# Design review: a minibinder against a Bacillales DUF4176 domain-containing protein

Target sequence: MNDFNERLLPIGTVVKLKEVRKLVMIYGRFQKQASTGQTFDYVSVPYPEGNINEDYNLFFNRNMIESVQHVGMKSPEEEQMSQQVEQDIAQQKQATTQ

Starting binder, 87 residues: QDENLLQRLLFLVLYYNFMSEEEFLKEFKEILKELHKVYKNKEEFKKKFERFLKVIEYWIEDEEQFKKLKKILEKQFEEFVEKYYNQ

Co-folded model of the target and the binder:
């Protein structure tokens, strides 16, 4: 239950972001943005439109989330993927320490 | 390539209130440098920047803040164009 706030949200989760008027749906997690080399917690599309085109894909980190409107589907397969992503995040955090 | 730069600018605008103005302008200039590598023609460069601002306006909740920030971005953009396209 409390792991929800500590772990990345599942694919398909819909959130309201600070300063953003549209809801977004998460379709990727722990994604490196090629132009900056920066890794982001999430990549998303506008909700309910979905994939309009690449101009409207939005990368963001969890600190941008104002509220969660819908939590994406959880399954054994999703849990296994989430564990791997958490390991990757932990390894990156150890390299930078806070 | 252009889509990545648009996303970078959108992210920069969304995080404006969480960074110093110096950091903001430095990152914006880097975005313009990368866009310049793609668009050598001055008018194409300007048109692409205008498209970026339109997409960003679609996302931004605080229209009045964006209006003010847009003036800052446009001023920096014009200075960049003068320096790099009017050799």
């Amino acid at each position: 239950m409390n792991d929800f706030n500590e772990r990345l949200l599942p694919i398909g989760t819909v959130v309201k972001l600070k300063e953003v008027r549209k809801l977004v749906m998460i379709y990727g997690r722990f994604q490196k943005q090629a132009s900056t080399g920066q890794t982001f917690d999430y990549v998303s599309v506008p909700y309910p439109e979905g994939n309009i085109n690449e101009d409207y894909n939005l990368f963001f980190n969890r600190n941008m989330i104002e509220s969660v409107q819908h939590v994406g589907m959880k399954s054994p397969e999703e849990e296994q993927m989430s564990q791997q992503v958490e390991q990757d995040i932990a390894q990156q955090k150890q390299a930078t320490t806070q | 390539q252009d889509e990545n730069l648009l996303q970078r600018l959108l992210f920069l605008v969304l995080y404006y209130n969480f960074m110093s103005e110096e950091e903001f302008l430095k990152e914006f200039k880097e975005i313009l440098k990368e866009l310049h590598k793609v668009y050598k023609n001055k008018e194409e460069f300007k048109k692409k920047f205008e498209r970026f601002l339109k997409v960003i306006e679609y996302w931004i909740e605080d229209e009045e803040q964006f209006k003010k920030l847009k003036k800052i971005l446009e001023k920096q953009f014009e200075e960049f164009v003068e320096k790099y396209y009017n050799q």

The site combines nonpolar target residues, including Val20, Pro46, Leu58, Phe59 and Met64, with charged ones such as Lys16, Glu54 and Asp55. The binder meets it with helix 1, helix 3 and the loop that follows helix 3.

None of these binders has been made or tested; all structures and binding effects are predictions. Each candidate is compared with its parent, the best design so far. Residues belong to the binder unless marked as the target's.

## Candidate 1

Predicted engagement of the target by the p.Asn4Tyr + p.Glu57Lys variant is essentially unchanged. Asn4 only grazes target Gln33 and Ser35, whereas tyrosine rests against target Gln33, Thr36 and Gln38, hydrogen-bonding to the last. Position 57 stays peripheral. The added contacts bring no evident benefit, and the parent stays.

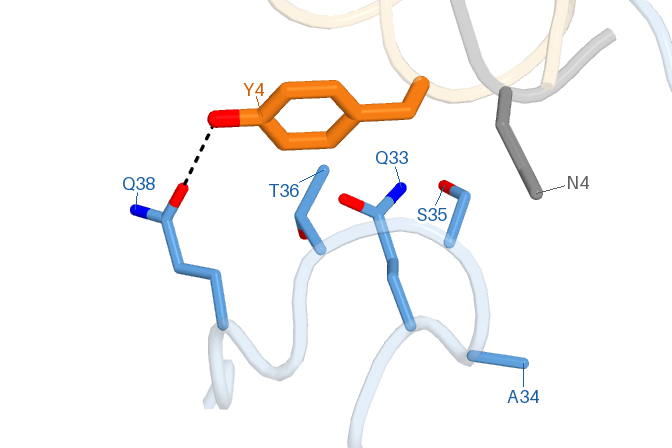
The p.Asn4Tyr substitution near target Gln33, Thr36 and Gln38, with the old side chain gray, the new one orange and target residues blue. Throughout, dashed lines are the polar contacts of just the one model drawn; the discussion ignores those that don't recur across predictions.

## Candidate 2

The model suggests that p.Trp59Asn + p.Glu61Val leaves affinity far lower. In the parent, Trp59 nestles among target Val20, Lys22, Val24, Pro46 and Tyr56, while Glu61 forms a salt bridge with target Lys16. The variant cannot be placed reliably, plausibly because both ring and charge are gone.

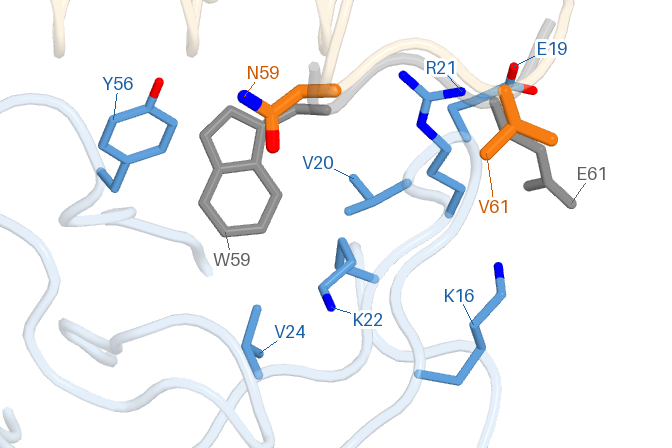
The p.Trp59Asn + p.Glu61Val variant overlaid on the parent's pose, near target Lys16, Val20 and Tyr56.

## Candidate 3

Per the model, binding after p.Glu3Asp + p.Asn17Asp + p.Glu61Phe moves downward. The pose is uncertain. Position 3 keeps a charge that may repel target Glu54, and Asn17 has no stable contact to lose, so removal of the Glu61 salt bridge is a reasonable suspect.

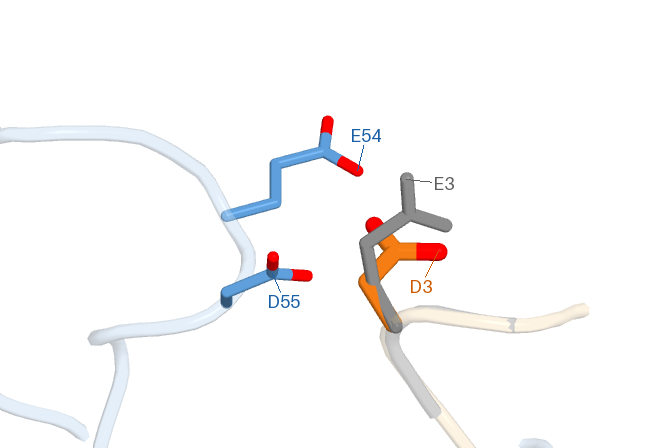
The p.Glu3Asp substitution on the parent's pose, beside target Glu54 and Asp55.

## Candidate 4

With p.Ile60Leu, computed engagement holds about steady. Either isomer merely brushes target Glu19 and Arg21, so reshaping this loop side chain probably matters little. Ile60 stays.

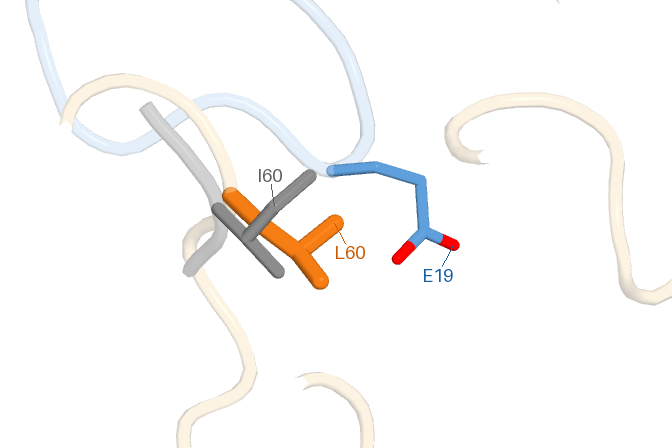
The p.Ile60Leu substitution beside target Glu19.

## Candidate 5

The model suggests that p.Leu6Arg + p.Gln7Val + p.Tyr15Gln leaves affinity roughly where it was. Arg6 adds a salt bridge to target Asp55, Val7 trades target Leu58 for target Phe40, and Gln15 largely gives up the tyrosine's contact with target Met64. Gains and losses may cancel, and nothing is carried forward.

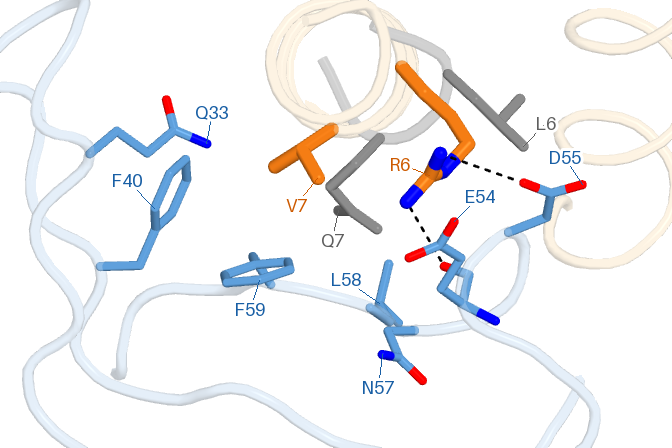
The p.Leu6Arg + p.Gln7Val pair near target Phe40, Asp55 and Phe59.

## Candidate 6

Modelled binding after p.Arg51Met + p.Tyr58His + p.Gln65Phe drops sharply. No dependable pose emerges. Methionine cannot reproduce the salt bridge from Arg51 to target Asp55, and histidine offers less surface than Tyr58 lays against target Lys22 and Tyr56. Either could matter, whereas Gln65 has no lasting target contact.

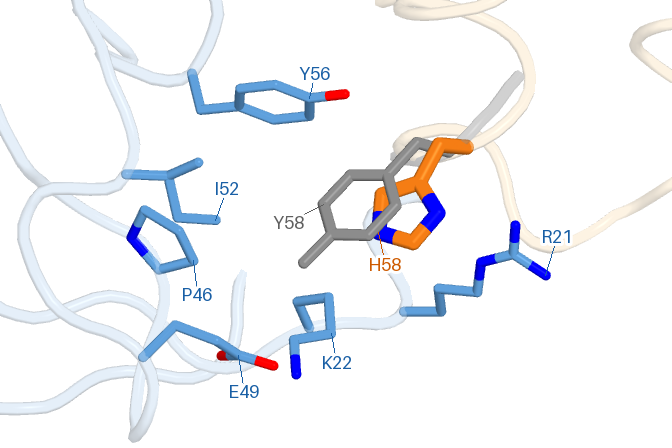
The p.Tyr58His substitution on the parent's pose, near target Arg21, Lys22 and Tyr56.

## Candidate 7

Predicted engagement by the p.Leu14Asn + p.Asn17Lys variant wanes. Leu14 lies against target Glu19 and Val20, and a polar amide probably covers the valine less well. The variant's placement is unresolved, however, and Lys17 may contribute.

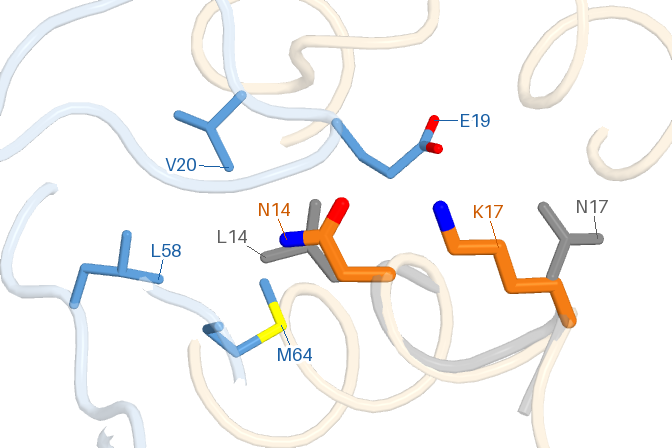
The p.Leu14Asn + p.Asn17Lys variant on the parent's pose, near target Glu19 and Val20.

## Candidate 8

The model suggests that p.Leu6Lys + p.Gln7Leu + p.Glu61Lys lowers affinity. Reversing the charge at position 61 would turn attraction to target Lys16 into repulsion. With the pose in doubt, disturbed helix 1 packing against target Asp55, Leu58 and Phe59 is also possible.

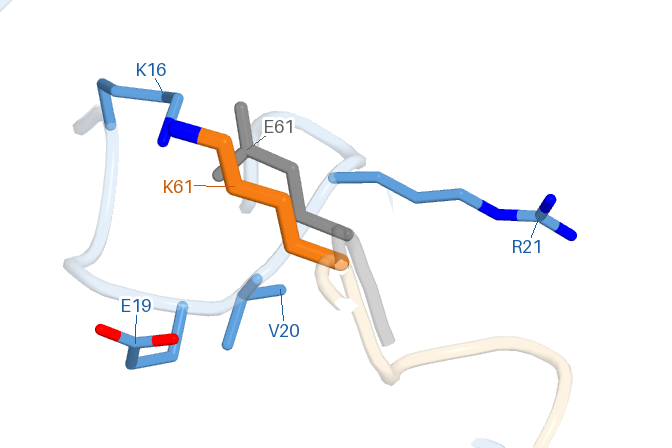
The p.Glu61Lys substitution near target Lys16 and Glu19.

## Candidate 9

Per the model, binding after p.Tyr15Gly + p.Ile60Phe declines. Glycine removes the ring that touches target Met64 and tends to destabilize helices, while phenylalanine adds bulk at the interface's edge. There is no trustworthy pose to separate these effects.

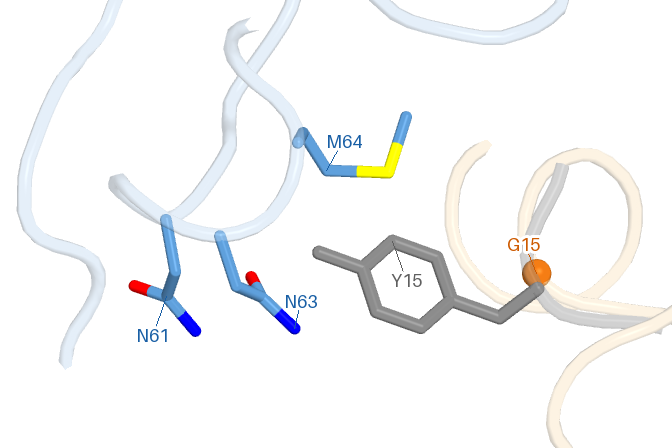
The p.Tyr15Gly substitution on the parent's pose, near target Asn61, Asn63 and Met64.

## Candidate 10

Engagement by the p.Gln7Ile variant is predicted to weaken. Gln7 sits against target Leu58 and Phe59, yet isoleucine leaves the docking uncertain despite those nonpolar neighbors. A polar side chain may suit this spot, although valine is tolerated alongside other substitutions in candidate 5.

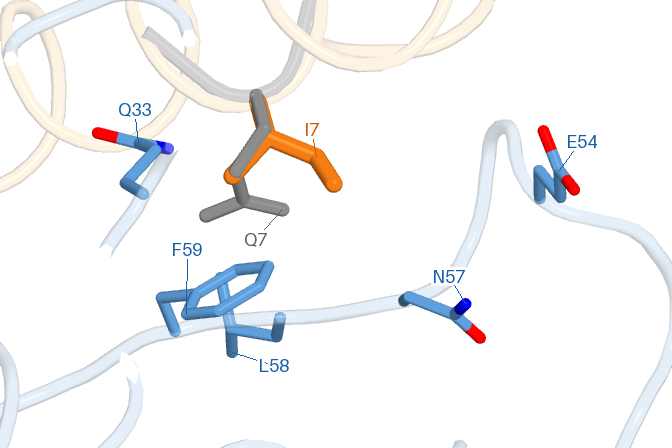
The p.Gln7Ile substitution on the parent's pose, near target Asn57, Leu58 and Phe59.

## Candidate 11

The model suggests that p.Trp59Leu leaves affinity lower than before. The binder finds no convincing position. Leucine is hydrophobic but lacks a flat aromatic face, which the pocket around target Val20, Pro46 and Tyr56 may prefer.

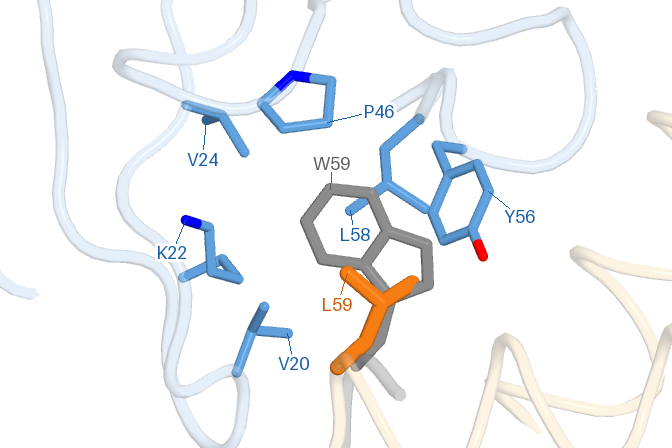
The p.Trp59Leu substitution among target Val20, Pro46 and Tyr56.

## Candidate 12

Computed binding after p.Trp59Phe moves upward. Phenylalanine loses contact with target Val24 but keeps target Val20, Lys22, Pro46 and Tyr56, along with the backbone-to-backbone hydrogen bond to target Arg21. Given the leucine result, the pocket appears to favor a compact aromatic ring. This candidate becomes the parent.

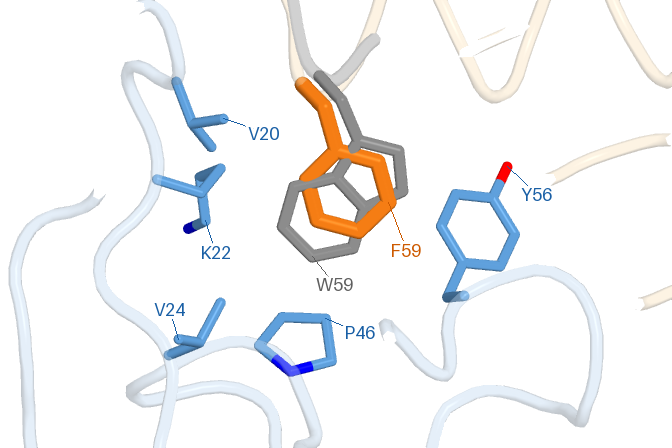
The p.Trp59Phe substitution among target Val20, Val24, Pro46 and Tyr56.

## Candidate 13

Predicted engagement by the p.Tyr58Phe + p.Ile60Val variant is little changed. In this parent, Tyr58 hydrogen-bonds to target Glu49. Phenylalanine simply touches that residue and keeps the other contacts, suggesting that the hydroxyl is dispensable. Position 60 remains marginal, and the parent stands.

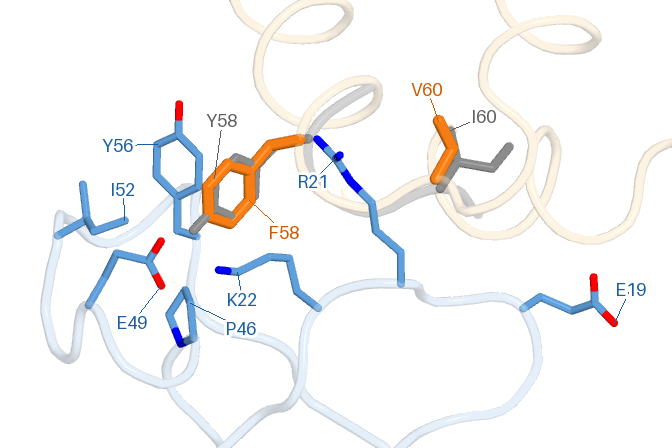
The p.Tyr58Phe + p.Ile60Val pair near target Arg21, Glu49 and Tyr56.

## Candidate 14

The model suggests that p.Asn4Thr + p.Arg51Tyr + p.Glu63His reduces affinity. Tyr51 replaces the salt bridge to target Asp55 with a hydrogen bond, and Val55 loses contact with that aspartate. Position 4 also leaves target Thr36, while position 63 loses a faint contact with target Arg21. The missing charge pair is a plausible cause.

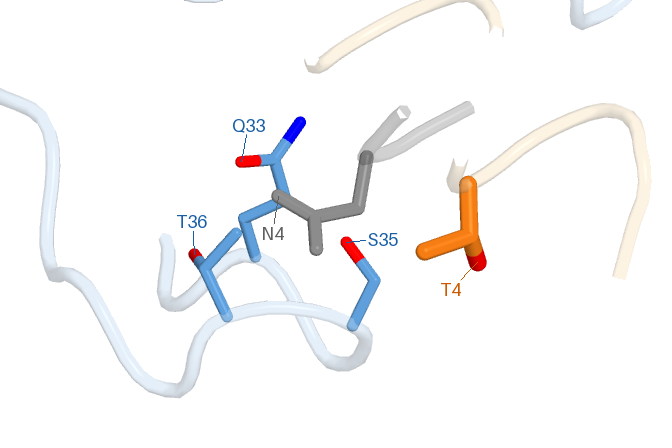
The p.Asn4Thr substitution near target Gln33, Ser35 and Thr36.

## Candidate 15

Per the model, binding after p.Glu3Gln + p.Asn4Asp rises. Gln3 removes a negative charge beside target Glu54 and hydrogen-bonds to the backbone of target Glu54 and Asn57. Asp4 exchanges packing against target Thr36 for hydrogen bonds to target Gln33 and Ser35. Either substitution may be responsible, and both are carried forward.

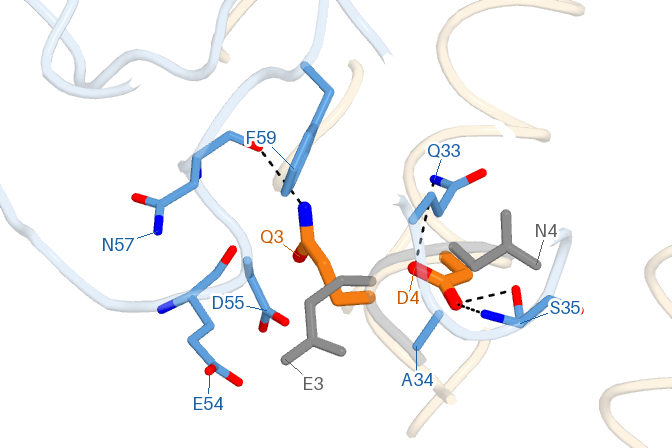
The p.Glu3Gln + p.Asn4Asp pair near target Gln33, Ser35, Glu54 and Asn57.

## Candidate 16

Modelled engagement by the p.Leu14Met + p.Val55Phe + p.Glu61Ser variant falls steeply. Its binding geometry is unclear. Serine forfeits the salt bridge to target Lys16, phenylalanine may crowd target Asp55 and Tyr56, and methionine may fit differently against target Val20.

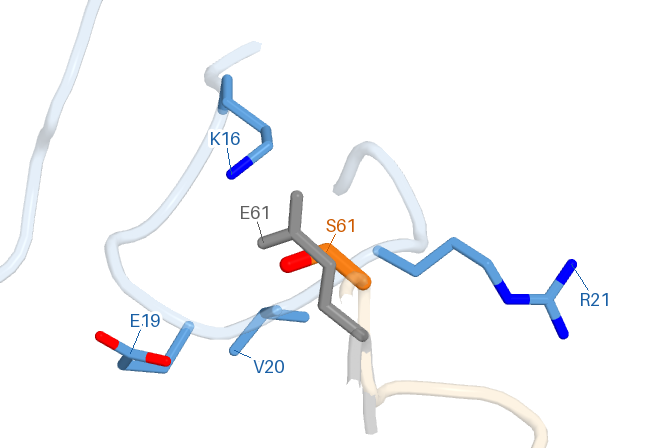
The p.Glu61Ser substitution near target Lys16 and Glu19.

## Candidate 17

The model suggests that p.Phe11His + p.Glu63Gln leaves affinity higher. Phe11 leans on target Phe60 and Met64; histidine keeps the methionine contact and uses its polar ring to hydrogen-bond to the backbone of target Phe59. Gln63 only skims target Arg21. Elsewhere, Gln7 gains a hydrogen bond to the backbone of target Asn57, and Tyr58 loses its bond to target Glu49. The new hydrogen bonds may explain the gain, and both substitutions join the parent.

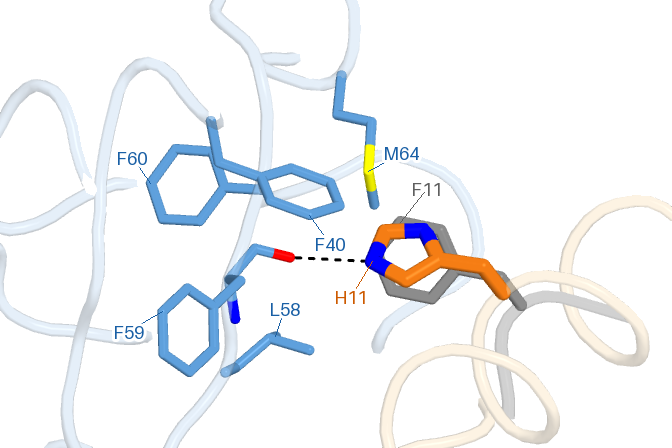
The p.Phe11His substitution near target Phe59, Phe60 and Met64.

## Candidate 18

Predicted binding after p.His11Tyr + p.Val55Tyr + p.Gln63Met moves far downward. Both tyrosines keep their predecessors' contacts and Met63 loses only a faint one, which hardly explains the drop. However, binder Leu10 and Phe59 both lose touch with target Leu58, so the larger side chains may wedge the interface apart.

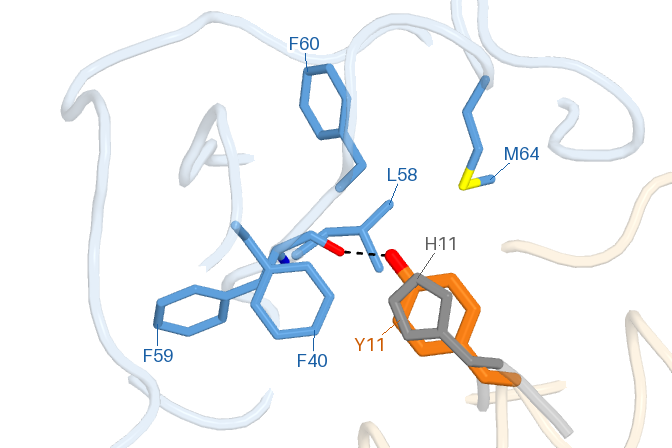
The p.His11Tyr substitution near target Leu58, Phe59 and Met64.

## Candidate 19

Computed engagement by the p.Gln7Asn + p.Lys48Thr + p.Ile60Val variant intensifies. The shorter Asn7 keeps the hydrogen bond to the backbone of target Phe59 but drops the one to target Asn57, while His11 gains packing against target Phe60. Position 48 makes no stable contact, and Val60 stays peripheral. Helix 1 may seat better, though the contacts do not settle the cause. All three substitutions are kept.

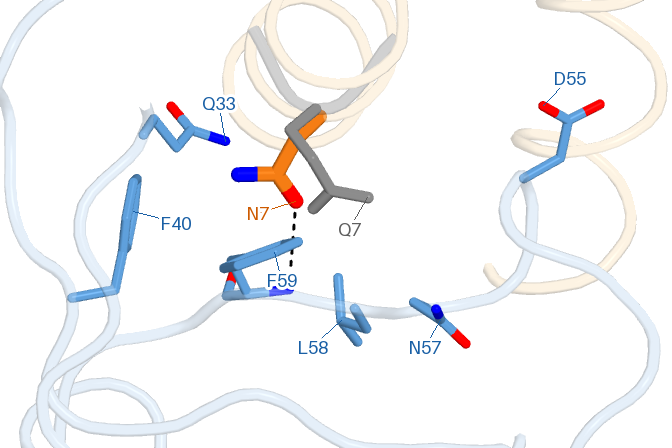
The p.Gln7Asn substitution near target Asn57, Leu58 and Phe59.

## What this target wants

Candidate 19 is the best design overall. It has a confidently modelled interface and is predicted to bind far better than the starting binder. It carries p.Glu3Gln + p.Asn4Asp + p.Gln7Asn + p.Phe11His + p.Lys48Thr + p.Trp59Phe + p.Ile60Val + p.Glu63Gln.

Final sequence: QDQDLLNRLLHLVLYYNFMSEEEFLKEFKEILKELHKVYKNKEEFKKTFERFLKVIEYFVEDQEQFKKLKKILEKQFEEFVEKYYNQ

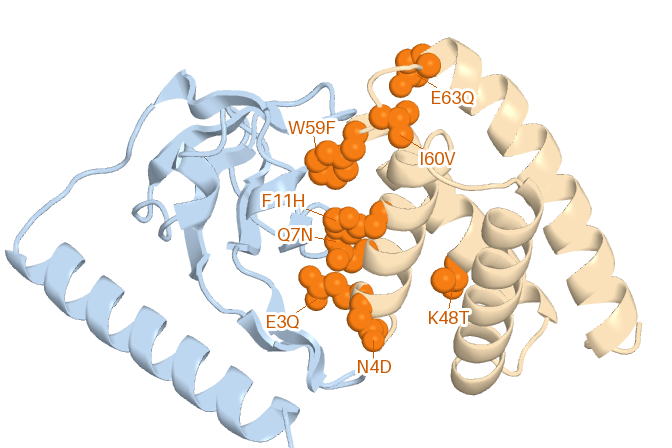
The final complex, with the target pale blue, the binder pale orange and side chains that differ from the start as orange spheres.

Along helix 1, the predictions favor hydrogen-bonding side chains: neutral Gln3 beside target Glu54, Asp4 at target Ser35, and Asn7 and His11 at the backbone of target Phe59. Leu6, Leu10 and Leu14 supply the accompanying packing.

On helix 3 and its loop, they favor phenylalanine at position 59, the only gain isolated by a single substitution, with tyrosine or phenylalanine at 58 and a small valine at 55. Arg51 and Glu61 complement the charges of target Asp55 and Lys16, and position 60 accepts isoleucine, leucine or valine.

The predictions disfavor leucine at 59 and isoleucine at 7. On the weaker evidence of combined substitutions, they also argue against removing either salt bridge, placing an aromatic ring at 55, making 14 polar or putting glycine at 15.